# Mutating a nanobody against a DUF3617 protein

The target is a DUF3617 domain-containing protein from Sphingomonadales.

Target sequence: MRSLLLRAALGLGIGLAATAAASPETARDLSALSALDSGRWQIRDLDSGASQTLCVGDRRVLMQIRHGAAQCEWTVIRNEARQSTITYSCPNGSGRTAMRLETPRLAQIDSQGVLNGIPYGMRAEARRTGACR

Starting nanobody, numbered sequentially along the chain: QVQLQESGGGLVQAGGSLRLSCAASGSTSNIDFMGWYRQAPGKEREFVAGILISSLPFYADSVKGRFTISRDNDTVYLQMNSLKPEDTAVYYCAAFRFVRTGSGSYLAYWGQGTQVTVSS

Backbone model:
Amino acid sequence: MRSLLLRAALGLGIGLAATAAASPETARDLSALSALDSGRWQIRDLDSGASQTLCVGDRRVLMQIRHGAAQCEWTVIRNEARQSTITYSCPNGSGRTAMRLETPRLAQIDSQGVLNGIPYGMRAEARRTGACR
Amino acid sequence: QVQLQESGGGLVQAGGSLRLSCAASGSTSNIDFMGWYRQAPGKEREFVAGILISSLPFYADSVKGRFTISRDNDTVYLQMNSLKPEDTAVYYCAAFRFVRTGSGSYLAYWGQGTQVTVSS
């Protein structure tokens, strides 16, 4: 009885099944975010026209602009080649950011949240303008 | 202007539940966000939960998983479950309008507050 199952299981190899180690899929490995170039980025608020400049080495800063370098816990909502959406919980508040990749140097950012008890909404164009200094 | 009327406060034992309501009236078409804030005696007012006009909710860490915010037109609700003595406070409804002047300014409107008391 076990020998018949062993005939069927030779291709199933007891102890030969390589279980690929599950790589933790983190928000830091978002496909659209990983496609962005590092460097100096201009962030232009589409409602107010106000601009700011960021030096982006770690692309993750683009997903939590209003919270800056705060240590936030991310939850991945959407991870597609040209679209990334996360929620984040930070010591100073929480938010949700949807980023749409247009080119490696151009993205649209839609971010909403609460920072220090004050709600915010931001629609922005992010454009790489050069190297960081 | 916007007028906010809270209701649903009261006294409850720890582990119990309450549901707060906030009805907005007046010039409500430009409200971007409505939420709940609370102030315990001797403490600063703190954010509890809020909801964007798009229905996207936000919660303070201290209430996640216990409180649920929802919106039906110009009324927001706060379902408060598994209440703790630390939740004892005056709860204020707030409505925010984002001001698009390049400064990131906002206008905030506040209700008069409703008392929530959680006994041990």

All structures and binding outcomes here come from a model, and none has been measured.

## Trial 1: F58L/R100K

F58L/R100K underperforms the starting design in silico. In the binder's CDR2, F58 lies across target S94, G95, Q112, G113 and V114, while leucine reaches only the glycines. Glycine leaves the backbone exposed, which plausibly suits a flat ring. In CDR3, lysine also loosens R100's contact with target D47, so either mutation could be responsible.

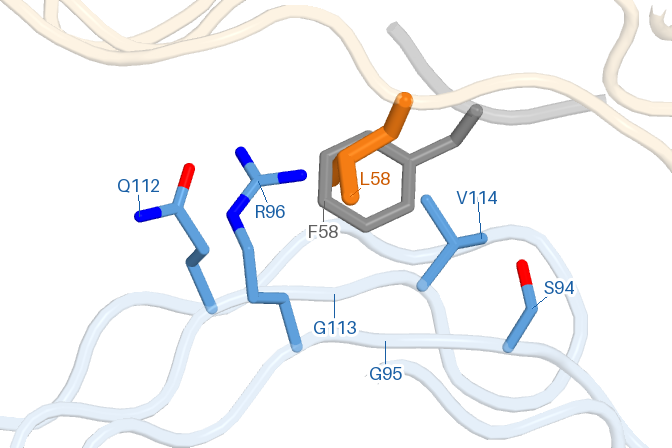
F58L beside target S94, G95, Q112, G113 and V114, with the old side chain gray, the new one orange and target residues blue. Only one of the repeated predictions is pictured each time, with dashes for its possible hydrogen bonds; the text goes by what most predictions agree on, which may be fewer bonds.

## Trial 2: F96Y/G102V

Computed binding goes up with F96Y/G102V, and this design becomes the reference. Both mutations are in CDR3. Tyrosine rests against target P119 as phenylalanine did, a common ring-on-proline pairing. V102 only grazes target S48, much like the glycine before it. The contacts don't explain the gain.

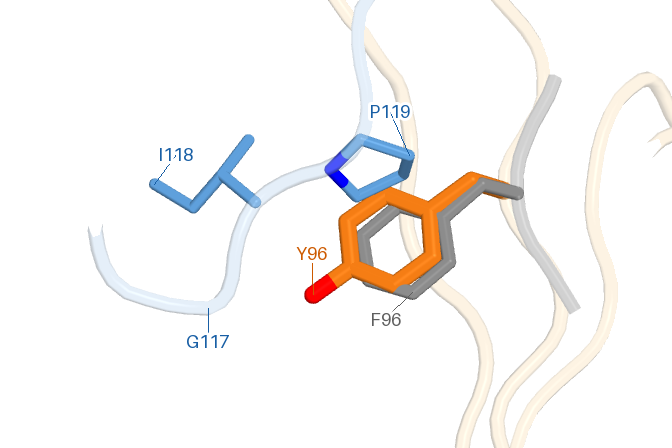
F96Y with target G117, I118 and P119.

## Trial 3: L56S/F58L/R100M

L56S/F58L/R100M is predicted to diminish binding sharply. Serine in CDR2 nearly loses L56's contact with target R96 and Q112, and L58 again covers only the glycines. Uncharged methionine cannot keep the salt bridge that R100 makes to target D47 in the reference. The binder shifts, and a new hydrogen bond from its S55 to target Q112 apparently cannot compensate.

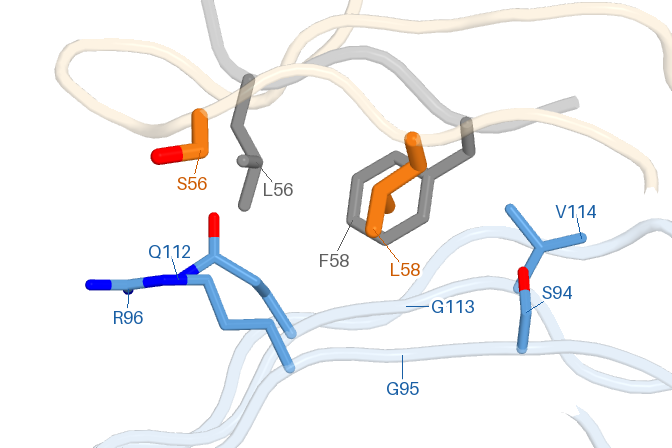
F58L and L56S near target S94, G95, R96 and Q112.

## Trial 4: R100K/T101S/S103G

With R100K/T101S/S103G, computed binding holds steady, and the reference stays. Lysine gives up the salt bridge to target D47, while the other CDR3 positions only brush the target around S48, before and after. The bridge therefore looks dispensable, which points tentatively to F58L as the problem in trial 1.

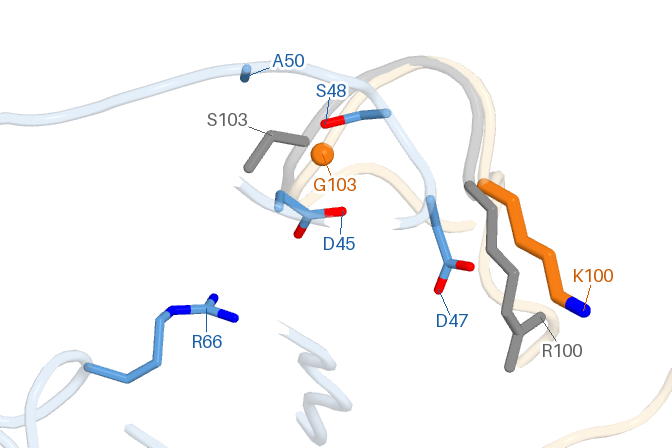
R100K and S103G near target D45, D47, S48 and A50.

## Trial 5: F33N/Y96H/F98L

F33N/Y96H/F98L underperforms badly in silico. In the reference, these binder rings surround target P119, with F33 in CDR1 also touching V114 and F98 in CDR3 touching Y120. The replacements are smaller or more polar, and the model cannot place the variant reliably. The aromatic cluster probably matters, though no single ring is isolated.

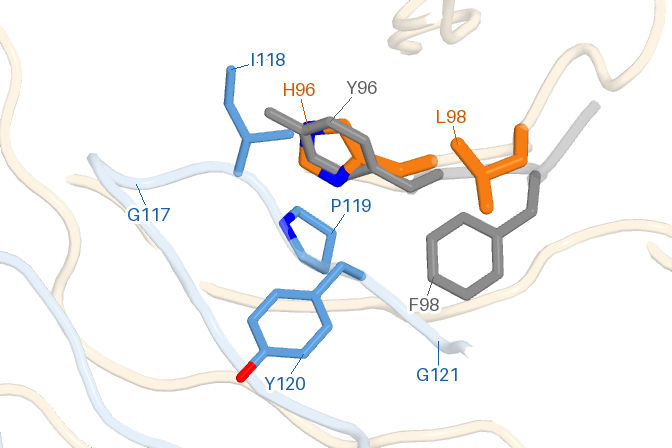
F98L and Y96H near target P119 and Y120, with the variant laid onto the reference pose.

## Trial 6: L56A/F58H

Computed binding goes down with L56A/F58H. L56 leaves target R96 and Q112, and the alanine replacing it forms a backbone hydrogen bond to target S89. H58 meets target G93 instead of F58's broad patch. The pose shifts, suggesting that these hydrophobic side chains together help position CDR2.

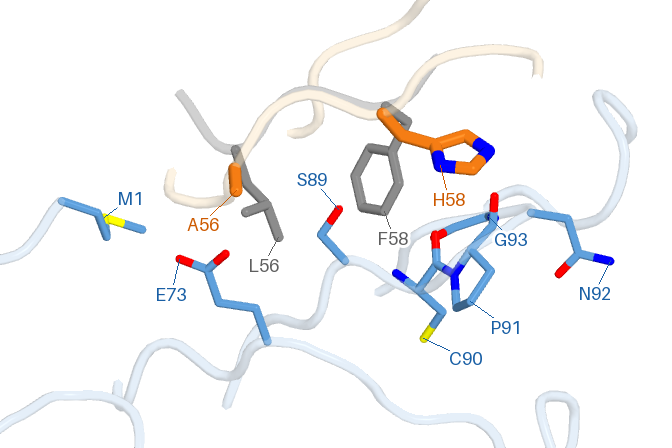
F58H and L56A near target S89 and G93, with the old binder laid onto the new pose.

## Trial 7: F58L/V102L

F58L/V102L is predicted to diminish binding greatly. Of F58's partners, leucine retains only target G113, and L102 loses valine's light touch on target S48. Binder S54 gains a hydrogen bond to target Q112, but the reduced coverage at 58 may outweigh it.

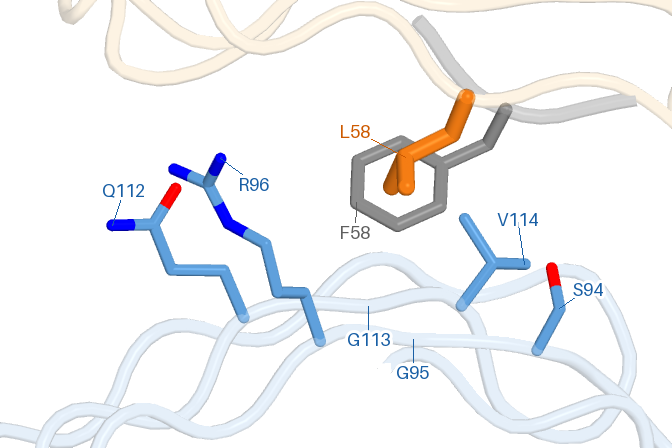
F58L beside target S94, G95, G113 and V114.

## Trial 8: L56H/F58Y

In silico, L56H/F58Y underperforms the reference. Both new side chains keep their predecessors' partners and add hydrogen bonds to target Q112, and the pose shifts. The contacts alone don't explain the loss. Burying polar groups means stripping off water, and these bonds may not repay that cost.

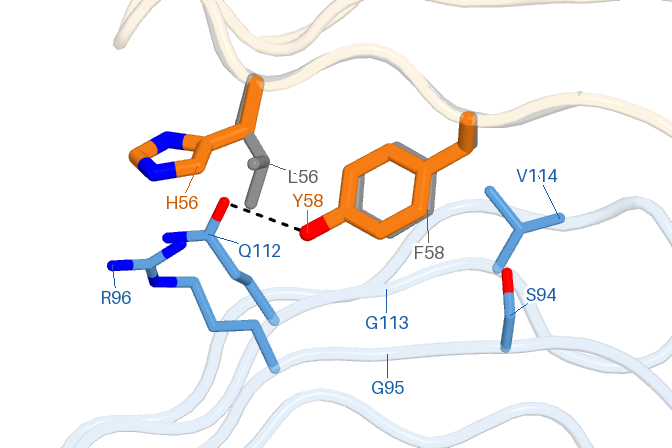
F58Y and L56H near target G95, R96 and Q112, with the old binder laid onto the new pose.

## Trial 9: L52F/S54N/S55G

L52F/S54N/S55G is predicted to boost binding and becomes the reference, with F96Y/G102V carried along. In CDR2, L52 touched only target Q112, whereas phenylalanine extends to G113, P119 and Y120, seemingly filling space between the neighboring strands. N54 hydrogen-bonds to target Q112, where serine had no lasting contact. Position 55 still has none, and binder R100 gains a backbone hydrogen bond with target S48. The ring is an appealing explanation, but the mutations share the credit.

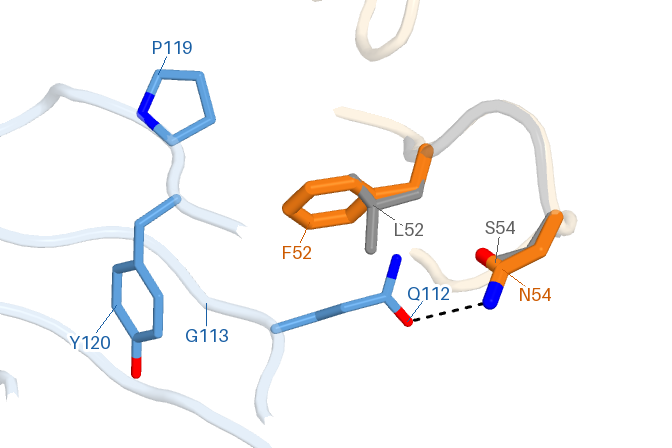
L52F and S54N with target Q112, G113, P119 and Y120.

## Trial 10: F33H/N54G/S103E

Computed binding goes down steeply with F33H/N54G/S103E. Histidine keeps F33's contact with target V114 but loses P119, and glycine removes N54's hydrogen bond to target Q112. E103 skims target D47 and R123, where serine skimmed D45, S48 and A50. The binder adopts a different pose, perhaps because it loses anchors in both CDR1 and CDR2.

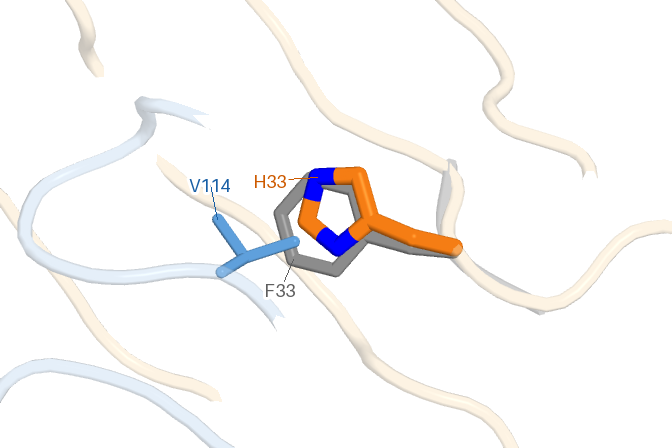
F33H beside target V114, with the old binder laid onto the new pose.

## Trial 11: F52Y/F58W/F98Q

F52Y/F58W/F98Q underperforms by a wide margin in silico. Y52 hydrogen-bonds to the backbone of target G113 and Y120 but loses F52's packing against P119 and Y120. W58 trades target Q112 for R96, and Q98 abandons target P119 and Y120 for a hydrogen bond to D47.

Binder Y106 picks up target Y120, but Y37, L56 and R100 each lose an interaction. Polar contacts seem a poor exchange for the rings covering target P119.

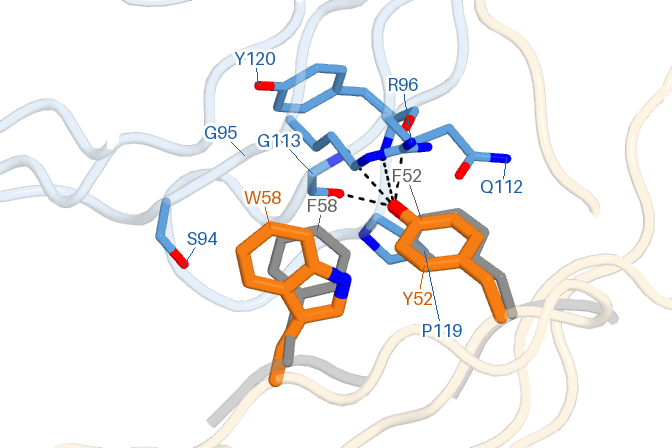
F58W and F52Y near target R96, Q112, G113, P119 and Y120.

## Trial 12: F52V/Y96L/V102Q

F52V/Y96L/V102Q is predicted to diminish binding severely. The binder sits differently, with valine against target S94, away from F52's site. L96 still meets target P119, and Q102 grazes target D47 and R123 instead of S48. Valine may be too short to span the surface that F52 covers.

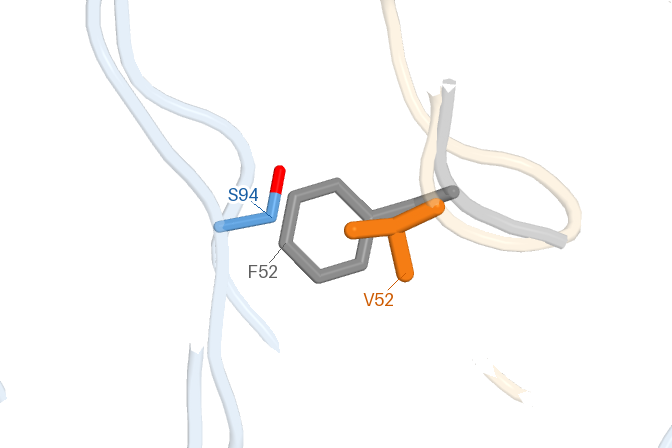
F52V beside target S94, with the old binder laid onto the new pose.

## Trial 13: F33V/F52L

With F33V/F52L, computed binding goes down heavily. Both rings touch target P119 in the reference, and without them no dependable pose emerges. Earlier designs docked with L52, so suspicion falls on F33V or the combination. Hydrophobic character alone seems insufficient here.

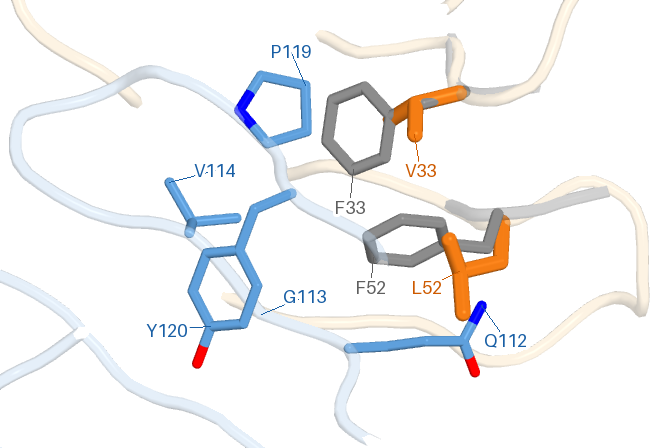
F52L and F33V near target Q112, V114 and P119, with the variant laid onto the reference pose.

## Trial 14: F58L/V99I/Y106L

F58L/V99I/Y106L performs about as well as the reference in silico and is not carried forward. This time L58 keeps target S94, G95, G113 and V114, losing only Q112. In CDR3, position 99 stays off the target, and L106 loosens tyrosine's contact with target I118. Binder D61 gains a hydrogen bond to target S89. Leucine at 58 thus seems tolerable when it covers most of the patch, possibly helped by the remodelled CDR2.

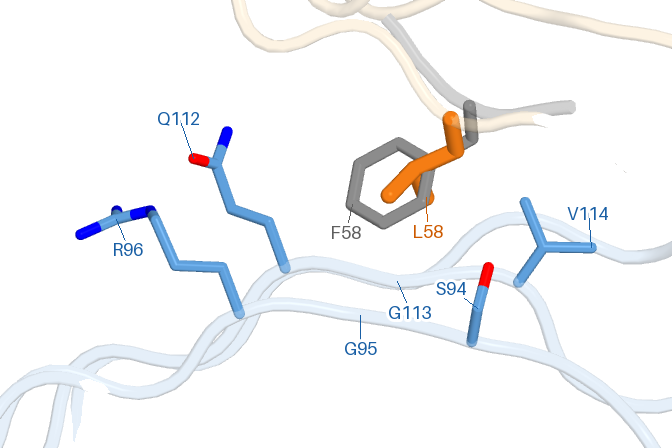
F58L beside target S94, G95, Q112, G113 and V114.

## Trial 15: F52G/F58W/F98L

Computed binding goes down drastically with F52G/F58W/F98L, and the model settles on no trustworthy pose. Glycine and leucine remove rings that covered target P119 and Y120, while tryptophan adds bulk where F58 lay over target G95 and G113. Any of these could contribute.

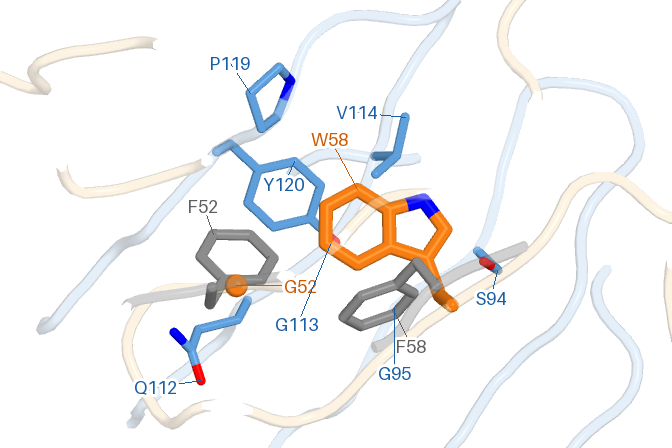
F58W and F52G near target G95, G113, P119 and Y120, with the variant laid onto the reference pose.

## Trial 16: F52Y/Y59M

F52Y/Y59M is predicted to diminish binding. Neither residue at CDR2 position 59 has lasting contact with the target, making F52Y the likelier cause. As in trial 11, tyrosine hydrogen-bonds to the backbone of target G113 and Y120 while losing close packing with P119 and Y120. The site appears to prefer a ring without the hydroxyl.

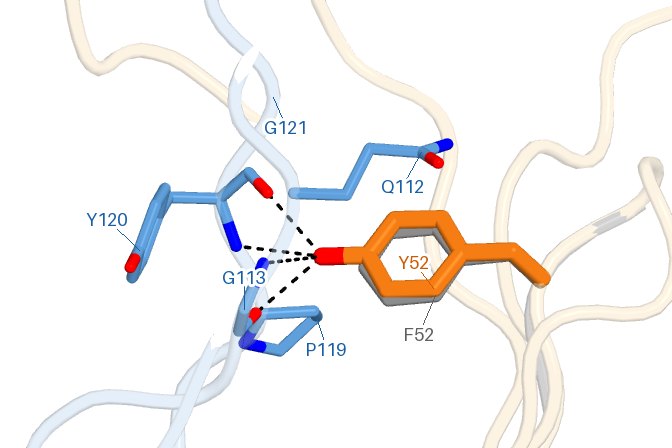
F52Y with target Q112, G113, P119 and Y120.

## Trial 17: Y96F/T101S

Y96F/T101S leaves computed binding essentially unchanged, so the reference stays. Either ring at 96 rests against target P119, and either residue at 101 just brushes target S48. The tyrosine hydroxyl seems to add little in this background.

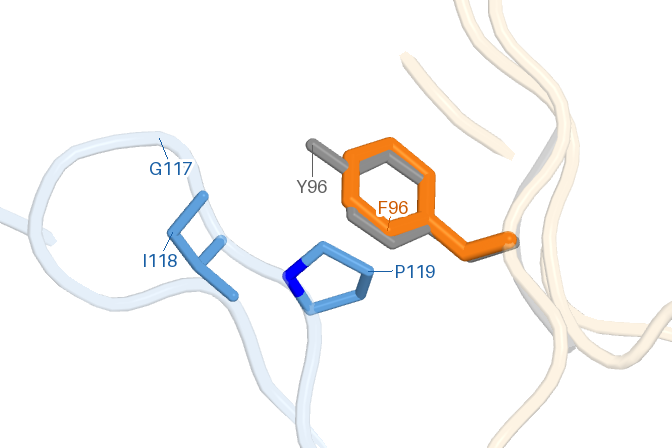
Y96F with target G117, I118 and P119.

## The final design

The best design comes from trial 9 and carries L52F/S54N/S55G/F96Y/G102V. It far outperforms the start in silico, and its interface is predicted with confidence.

Final sequence: QVQLQESGGGLVQAGGSLRLSCAASGSTSNIDFMGWYRQAPGKEREFVAGIFINGLPFYADSVKGRFTISRDNDTVYLQMNSLKPEDTAVYYCAAYRFVRTVSGSYLAYWGQGTQVTVSS

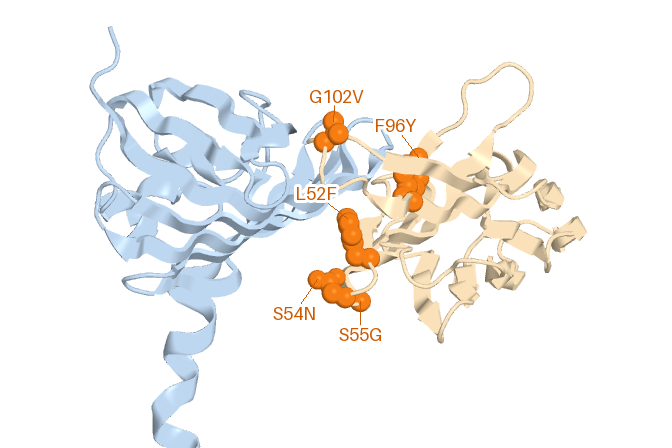
The final complex, with the target pale blue, the binder pale orange and side chains that differ from the start as orange spheres.

## What this target wants

The predictions favor aromatic side chains over the target strands bearing Q112 to V114 and I118 to G121. Binder F33, F52, F98 and either tyrosine or phenylalanine at 96 gather around target P119. Phenylalanine is the most dependable choice at 58, over target G95 and G113, with leucine tolerated in only one context. Beside it, the predictions favor L56 against target R96 and Q112, and N54 hydrogen-bonding to Q112.

Framework Y37 and F47 meet target G117 but were never mutated. Binder positions 99 to 101, 103 and 106 accept some conservative changes, and the salt bridge to target D47 appears optional.

The predictions argue against shrinking the rings around target P119, and against making 52, 56 or 58 more polar to gain hydrogen bonds. Since every trial combines mutations, these preferences remain inferences.